Designing a nanobody against a DUF2185 protein

How does a binder grip a surface where greasy side chains on strands lie beside acidic and polar loops? It has to cover the nonpolar parts without leaving charged or polar groups short of partners. That is the problem posed by this site on a DUF2185 domain-containing protein from Nitrospirota. All structures and binding effects here are computed predictions, not laboratory measurements.

Target sequence: MHTWQFKEDRNLAVFCLRSIVKAGAVSLYGSHDSEDGMWQFLDGTEPTEPNAMIISLGEVVDLDPTVVELAGLPPGWYTMRSSRNDEWVFRKTERAGA

Starting nanobody: QVQLVESGGGLVQAGGSLRLSCAASGRLSRNYLVGWFRQAQGKEREFVATILLKLGPTYYTNSVKGRFTISRDDATNTVYLQMNSLKPEDTAIYYCAAARLNNLRLDEYEKGVEYWGQGTQVTVSS

Predicted complex (target, then binder):
């Protein structure tokens, strides 16, 4: 039994990549935007039009249960790791805005 | 303040095609989804298709996959729904809708909608 730790529901829409969802790429980057609240899960590359995808937060976690560790990621922060077996490192986003 | 204006509805025979347009009168940030709901007479309004303005990923309800295509034109702030292989079951009022991605739950899409159009009728005769 997997314990859901996000405050958001499993069916929340999130930004992800086709490479992660369809082709086995590993989630190596996550963010939770301070201005719009968007959750984003990437493979460490910049998103592109062919690679961008919407899925549910629950689907991201089902593909890789270690993503539940991001439940504590505050808005305005991002996290990264070097591989599936490395620890997530949390950092505050230093954006100047748009 | 954003206003959404639909056009392109009408009467078409089964198997035919229609293209709906939704023009936005204000600027939506790239984290908005713009898409379509429909409501048949006597039924609840249901999600049809949506596109995220950031990079254009799309999401469709199962009954329209392969028949409907949603697209966007950033230069004109317009979202299109190309409807092919139309069936009488597609008869409905089609509403343009805009919502921020972070307000959306994929099983409760309607609750996250911030802006609604007035609707355009699509009638598919047999």
């Amino acid at each position: 039994m997997h314990t859901w730790q996000f405050k958001e529901d499993r069916n929340l829409a999130v930004f992800c990549l086709r490479s992660i969802v369809k082709a086995g790429a590993v989630s190596l980057y996550g963010s939770h935007d301070s201005e719009d609240g968007m959750w984003q899960f990437l493979d460490g590359t910049e998103p592109t039009e062919p690679n961008a995808m919407i899925i549910s937060l629950g689907e991201v976690v089902d593909l890789d249960p270690t993503v539940v560790e991001l439940a504590g990621l505050p808005p305005g922060w991002y996290t990264m790791r070097s591989s599936r077996n490395d620890e997530w490192v949390f950092r505050k986003t230093e954006r100047a805005g748009a | 303040q954003v206003q959404l204006v639909e056009s392109g509805g009408g009467l078409v025979q089964a198997g035919g095609s229609l293209r709906l347009s939704c023009a936005a009168s204000g600027r939506l940030s790239r984290n908005y989804l713009v898409g379509w709901f429909r409501q048949a007479q006597g039924k609840e309004r249901e999600f049809v298709a949506t596109i995220l303005l950031k990079l254009g990923p799309t999401y469709y309800t199962n009954s329209v996959k392969g028949r409907f295509t949603i697209s966007r034109d950033d230069a004109t702030n317009t979202v299109y729904l190309q409807m092919n292989s139309l069936k009488p079951e597609d008869t409905a009022i089609y509403y343009c809708a805009a919502a921020r991605l972070n307000n959306l739950r994929l099983d409760e899409y309607e609750k996250g909608v911030e802006y609604w159009g007035q609707g355009t009728q699509v009638t598919v005769s047999s």

Numbering runs sequentially along each chain, not by an antibody scheme. Every swap is in the nanobody, whose binding loops are CDR1, CDR2 and CDR3. Each mutant is made from and compared with the working design, the best one so far.

1. What does N31S do in CDR1? Result: The mutant is a better predicted binder and becomes the working design. Serine lies against the target's D36, as asparagine did, while binder R105 gains contact with target L12. The smaller polar side chain may fit more easily beside the acid, but the contacts do not settle the cause.

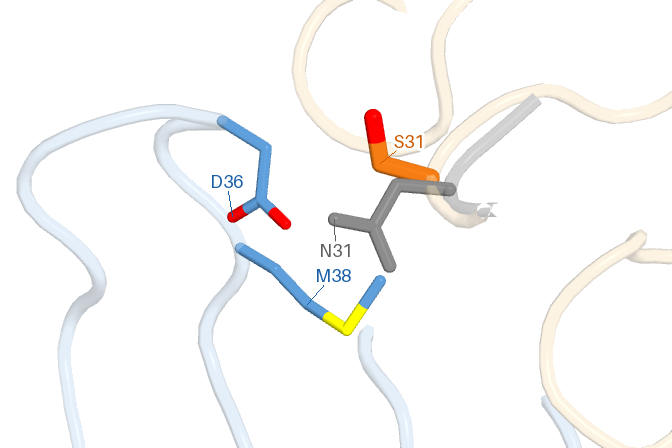
N31S near target D36 and M38, with the old side chain gray, the new one orange and target residues blue. The close-ups each come from a single predicted structure, whose polar contacts are dashed; the discussion ignores those that don't recur across predictions.

2. How do L52V in CDR2 and L101I in CDR3 fare together? Result: They come out far behind in the prediction. V52 still meets the target's F15 and I54, but I101 keeps only A13 and M38, losing V14, F15 and I54. Binder L55 also loses most of its contacts. Branching nearer the backbone may suit this surface poorly, though neither swap is isolated.

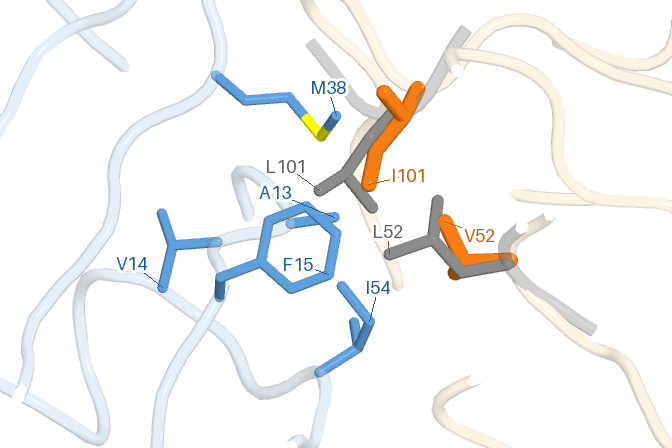
L101I and L52V with target A13, V14, F15, M38 and I54.

3. What follows from L55F in CDR2 with R100K in CDR3? Result: The prediction is about level, so the working design stays. F55 keeps leucine's contacts with target P47, T48, E49 and A52 and adds F15. K100 reaches target D36, where arginine had no steady partner. Extra contacts need not mean stronger predicted binding.

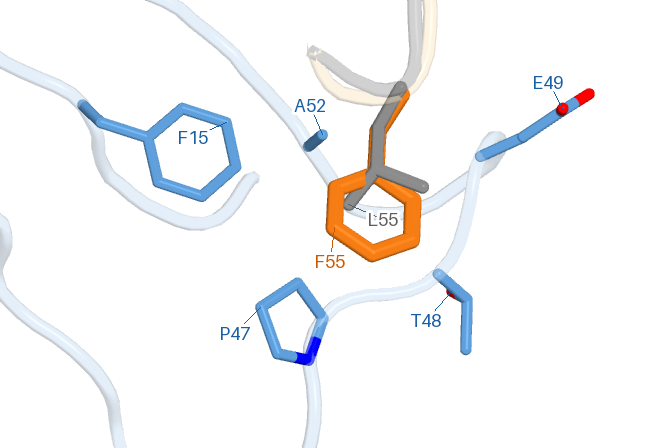
L55F with target F15, P47, T48, E49 and A52.

4. How does L33F in CDR1 combine with R105T in CDR3? Result: This is a much poorer predicted binder. Threonine retains target N11 but gives up L12 and arginine's salt bridge to D9. F33 touches target I54, as leucine did, while binder L101 loses that contact. The short, uncharged threonine, crowding by the ring, or both could be responsible.

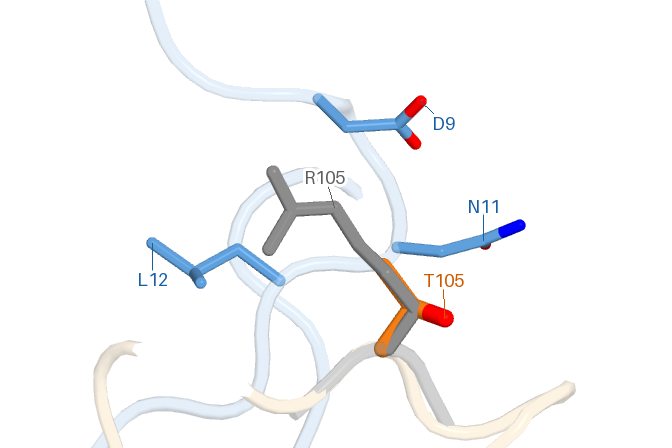
R105T with target D9, N11 and L12.

5. What if L33F is paired with L106V in CDR3? Result: The pair falls far behind in the prediction. F33 again meets target I54. V106 keeps the backbone hydrogen bond to target N11 and touches A13 and S56, but misses I55; binder D107 loses its hydrogen bond to N11. Appearing in both this mutant and the previous one makes L33F a suspect, but it is never tested alone.

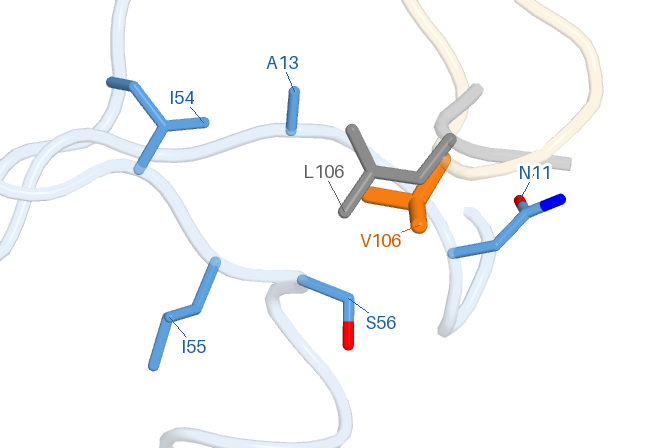
L106V with target N11, A13, I54, I55 and S56.

6. What happens with Y59I in CDR2 and L106G in CDR3? Result: The mutant comes out ahead in the prediction, and both swaps enter the working design. I59 reaches target I54, whereas tyrosine had no steady contact. G106 keeps the backbone bond to target N11 but gives up A13, I55 and S56. The binder also loses R105's salt bridge to D9 and D107's bond to N11. With so much lost, the contacts do not readily explain the gain.

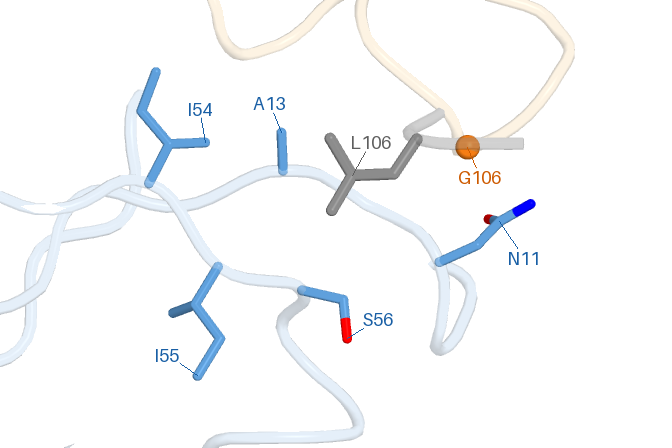
L106G with target N11, A13, I54, I55 and S56.

7. What is the effect of L52P in CDR2 with L104P in CDR3? Result: The mutant is a far poorer predicted binder, with no reliable placement on the target. L52 had covered target F15 and I54, and L104 had bonded backbone to backbone with A13. Proline lacks a backbone NH and restricts loop shape, so either swap could be disruptive.

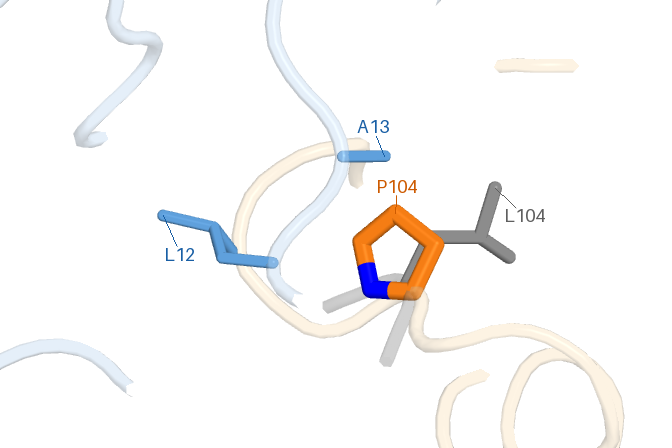
L104P, laid onto the earlier design's pose, with target L12 and A13.

8. How do L55Q in CDR2 and R105S in CDR3 perform? Result: They land far behind in the prediction, and the binding arrangement is uncertain. L55 had rested against target P47, T48, E49 and A52, and R105 against N11 and L12. One swap makes a greasy side chain polar and the other shortens a long one; their effects cannot be separated here.

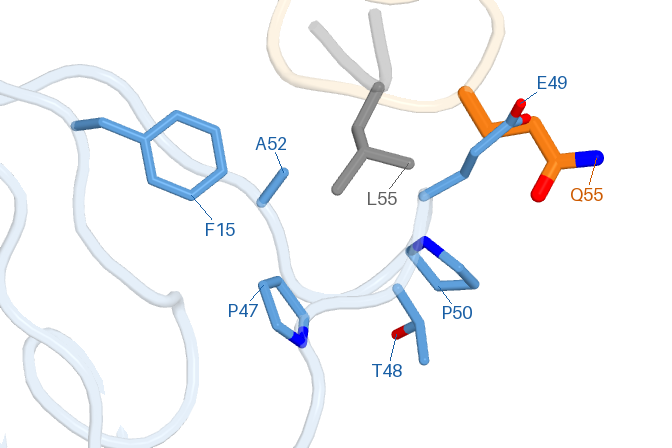
L55Q, laid onto the earlier design's pose, with target F15, P47, T48, E49, P50 and A52.

9. What does P57I do in CDR2? Result: This single swap gives a much poorer predicted binder, whose position cannot be modelled with confidence. Proline had lain along target A52, M53 and I54. Isoleucine is also nonpolar, so proline's compact ring or its hold on the loop's shape probably matters.

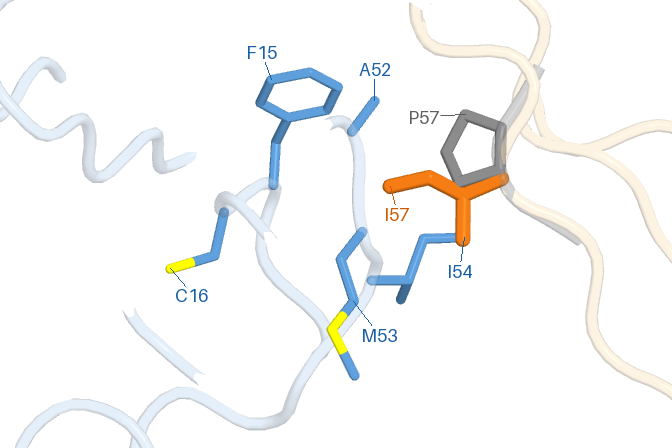
P57I, laid onto the earlier design's pose, with target F15, C16, A52, M53 and I54.

10. What comes of L101R in CDR3? Result: It comes out far behind in the prediction. Leucine had nestled among target A13, V14, F15, M38 and I54, while arginine finds no steady partner. The binder shifts, and L104's backbone bond to target A13 disappears. This nonpolar patch likely cannot compensate for burying a charge.

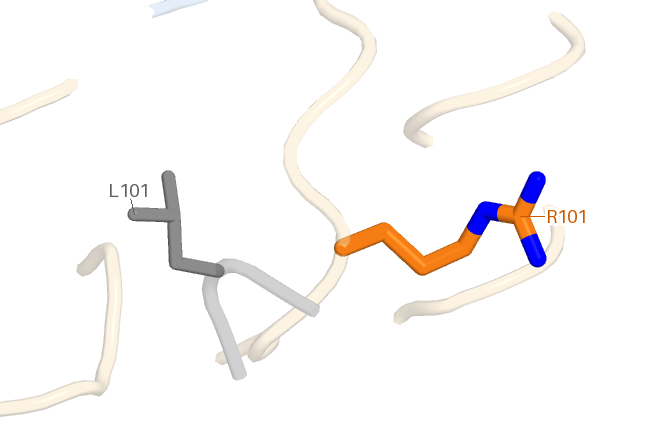
L101R, with the old binder laid onto the new pose and no target residue close enough to draw.

11. How does S31H in CDR1 fare with P57K in CDR2? Result: The combination is a much poorer predicted binder. H31 keeps the hydrogen bond that serine now makes to target D36 and adds contact with D33 and M38. K57 retains only target A52, losing M53 and I54, and binder K54, L55 and I59 each lose contact too. Given P57I, removing proline is the likelier cause, although histidine may contribute.

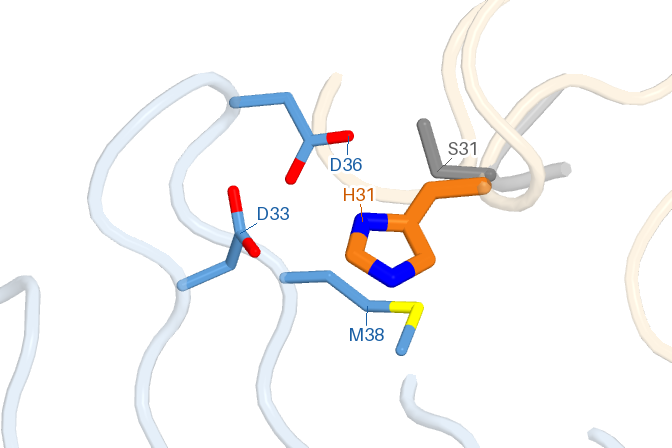
S31H with target D33, D36 and M38.

12. What does K54I change in CDR2? Result: The mutant finishes behind in the prediction. Lysine had spanned target F15 and M38, but isoleucine reaches only F15, and binder L104 loses its packing against A13. Lysine's long carbon chain may cover more of this surface, and its tip can hydrogen-bond to target Q40, as in the starting design.

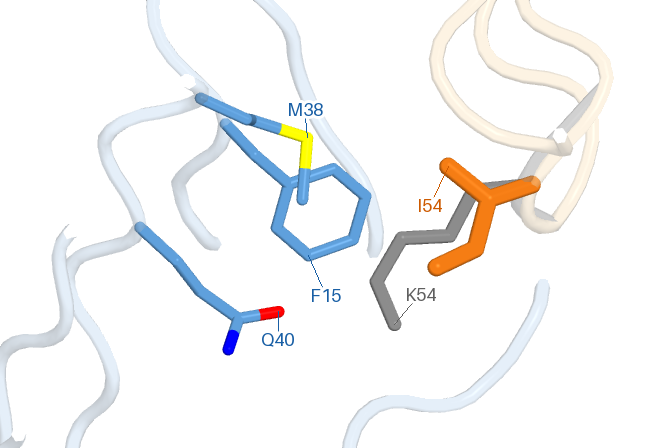
K54I with target F15, M38 and Q40.

13. What happens when L101A and L104W are combined in CDR3? Result: The prediction puts them far behind. A101 only grazes target L12, A13 and M38, leaving leucine's patch largely uncovered. W104 keeps the backbone bond to target A13 but not the packing against it. Binder R105 regains its salt bridge to D9, to no avail. Losing L101 is a plausible cause, though tryptophan's bulk may add to the cost.

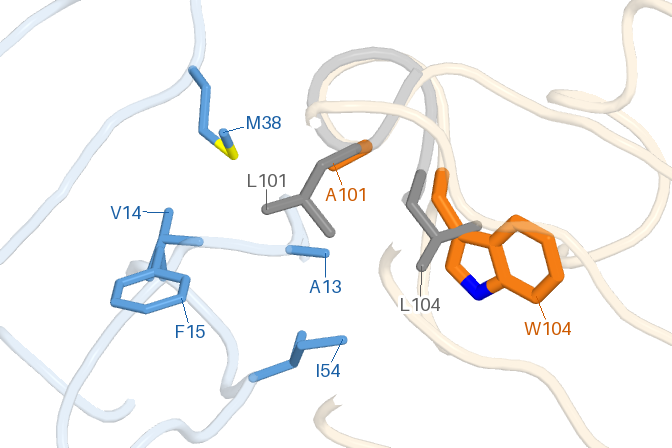
L101A and L104W with target A13, V14, F15, M38 and I54.

14. How do L52M in CDR2 and L104V in CDR3 compare with the leucines? Result: Predicted binding is essentially unchanged, and neither swap is kept. M52 still covers target F15 and I54, while V104 preserves both the backbone bond and the packing with A13. Both positions appear to accept some variation in nonpolar shape.

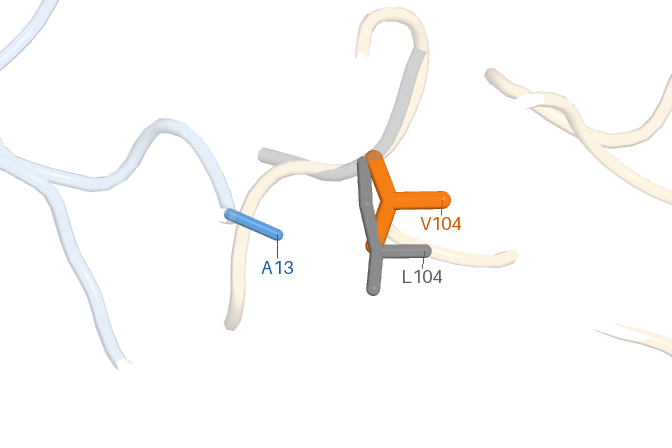
L104V with target A13.

15. What is the effect of R105G in CDR3? Result: It makes a far poorer predicted binder. Arginine had lain along target N11 and L12; glycine scarcely brushes them, and the binder shifts. The working design lacks the salt bridge to D9, so the cost more likely reflects lost side-chain contact or a looser loop.

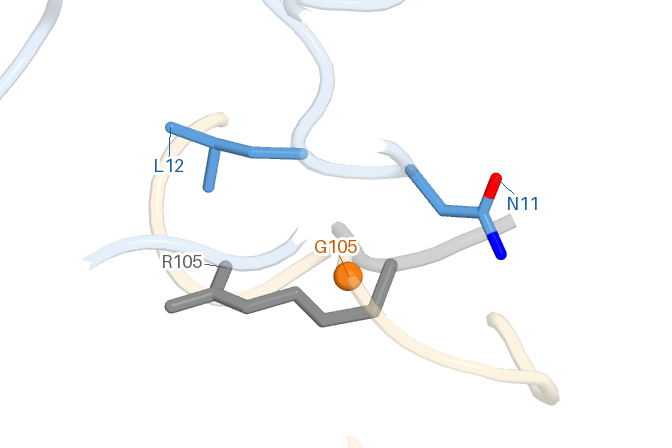
R105G with target N11 and L12.

16. What follows from I59D in CDR2? Result: The mutant roughly ties in the prediction and is not adopted. Isoleucine had touched target I54, while aspartate has no steady partner. That nonpolar contact therefore seems dispensable, which cautions against crediting it for the gain from Y59I with L106G.

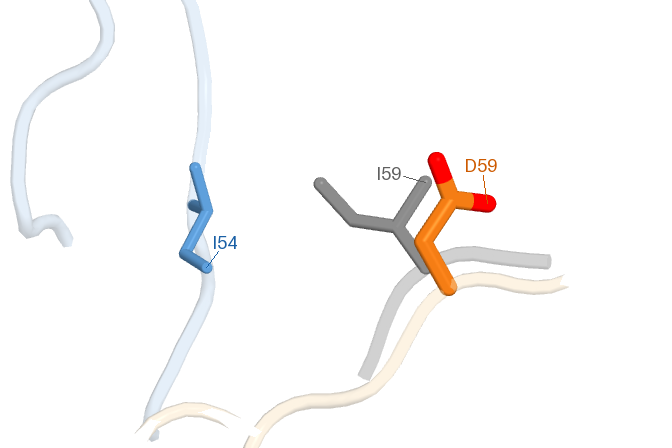
I59D with target I54.

17. How does R105Y fare in CDR3? Result: This is a poorer predicted binder, though by less than R105G. Tyrosine keeps arginine's contacts with target N11 and L12 and also touches D9. Bulk may replace part of arginine's role, but a neutral ring offers no positive charge to this acidic loop.

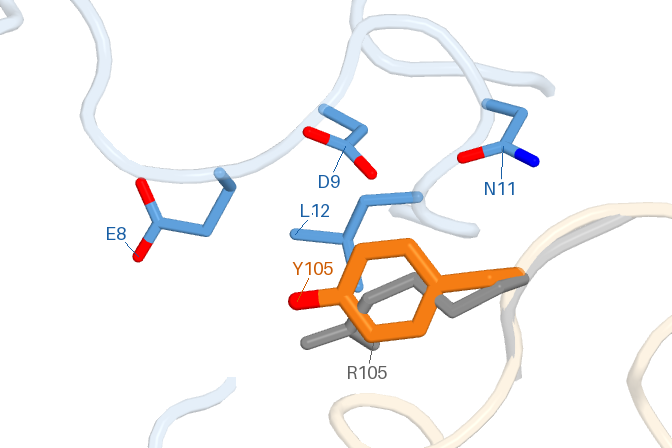
R105Y with target E8, D9, N11 and L12.

18. What does I59V do in CDR2? Result: It comes out behind in the prediction. The shorter valine only skims target I54, which isoleucine had rested against. Yet aspartate lost that contact without penalty, so the contacts do not explain this outcome.

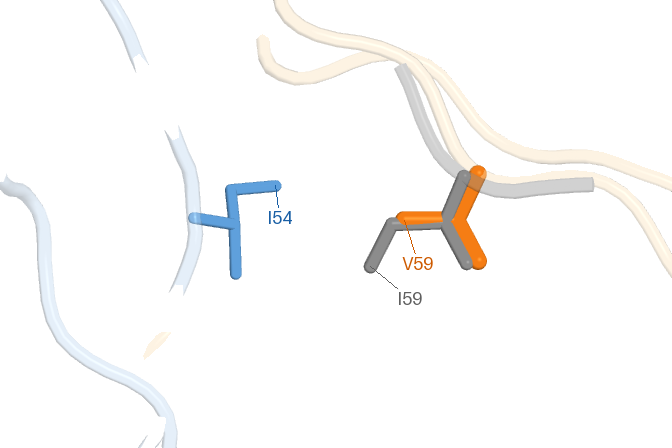
I59V with target I54.

19. What comes of L104A with G106I in CDR3? Result: The mutant is a better predicted binder, and both swaps are kept. A104 gives up packing against target A13 but holds the backbone bond. I106 keeps the backbone bond to target N11 and restores contact with A13, I55 and S56, while binder R105 regains its salt bridge to D9. Refilling the space at 106 plausibly helps, but neither swap is tested alone.

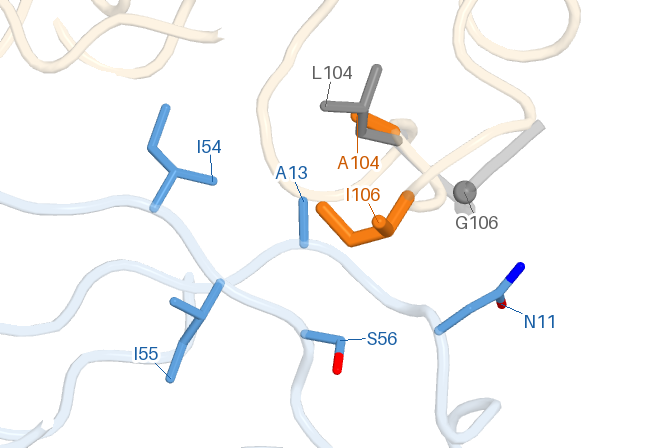
G106I and L104A with target N11, A13, I54, I55 and S56.

This last mutant is the best overall. It differs from the start by N31S, Y59I, L104A and L106I, and is a far better predicted binder with a confidently modelled interface.

Final nanobody: QVQLVESGGGLVQAGGSLRLSCAASGRLSRSYLVGWFRQAQGKEREFVATILLKLGPTIYTNSVKGRFTISRDDATNTVYLQMNSLKPEDTAIYYCAAARLNNARIDEYEKGVEYWGQGTQVTVSS

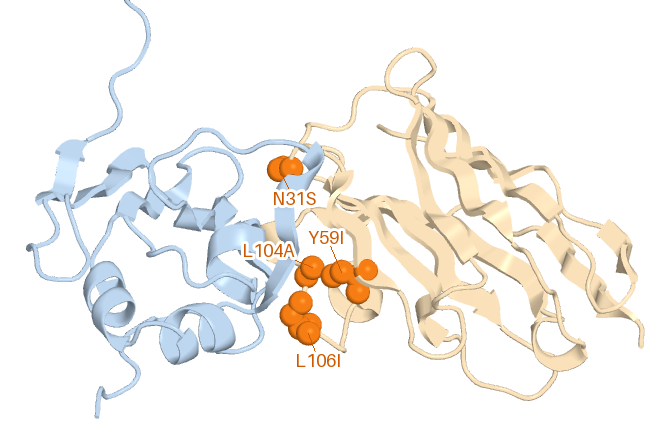
The final complex, with the target pale blue, the binder pale orange and side chains that differ from the start as orange spheres.

What does this target want from a binder? The predictions favor nonpolar cover over its strands: leucine at binder 101 against target A13, V14, F15, M38 and I54, leucine or methionine at 52 against F15 and I54, and proline at 57 along A52 to I54. They also favor a long lysine at binder 54 and a sizeable nonpolar residue at 55.

At the target's polar edges, the predictions favor a small serine at binder 31 beside D36, and arginine at 105 beside D9, N11 and L12. Binder 104 and 106 supply backbone bonds to target A13 and N11 and allow more side-chain variety, with alanine and isoleucine the best pair tried. Position 59 follows no simple rule.

The changes to avoid are charge at 101, replacing P57 and stripping the side chain from 105. Shrinking 101, phenylalanine at 33, glutamine at 55 and proline at 52 or 104 are also suspect, although they appear only in paired swaps.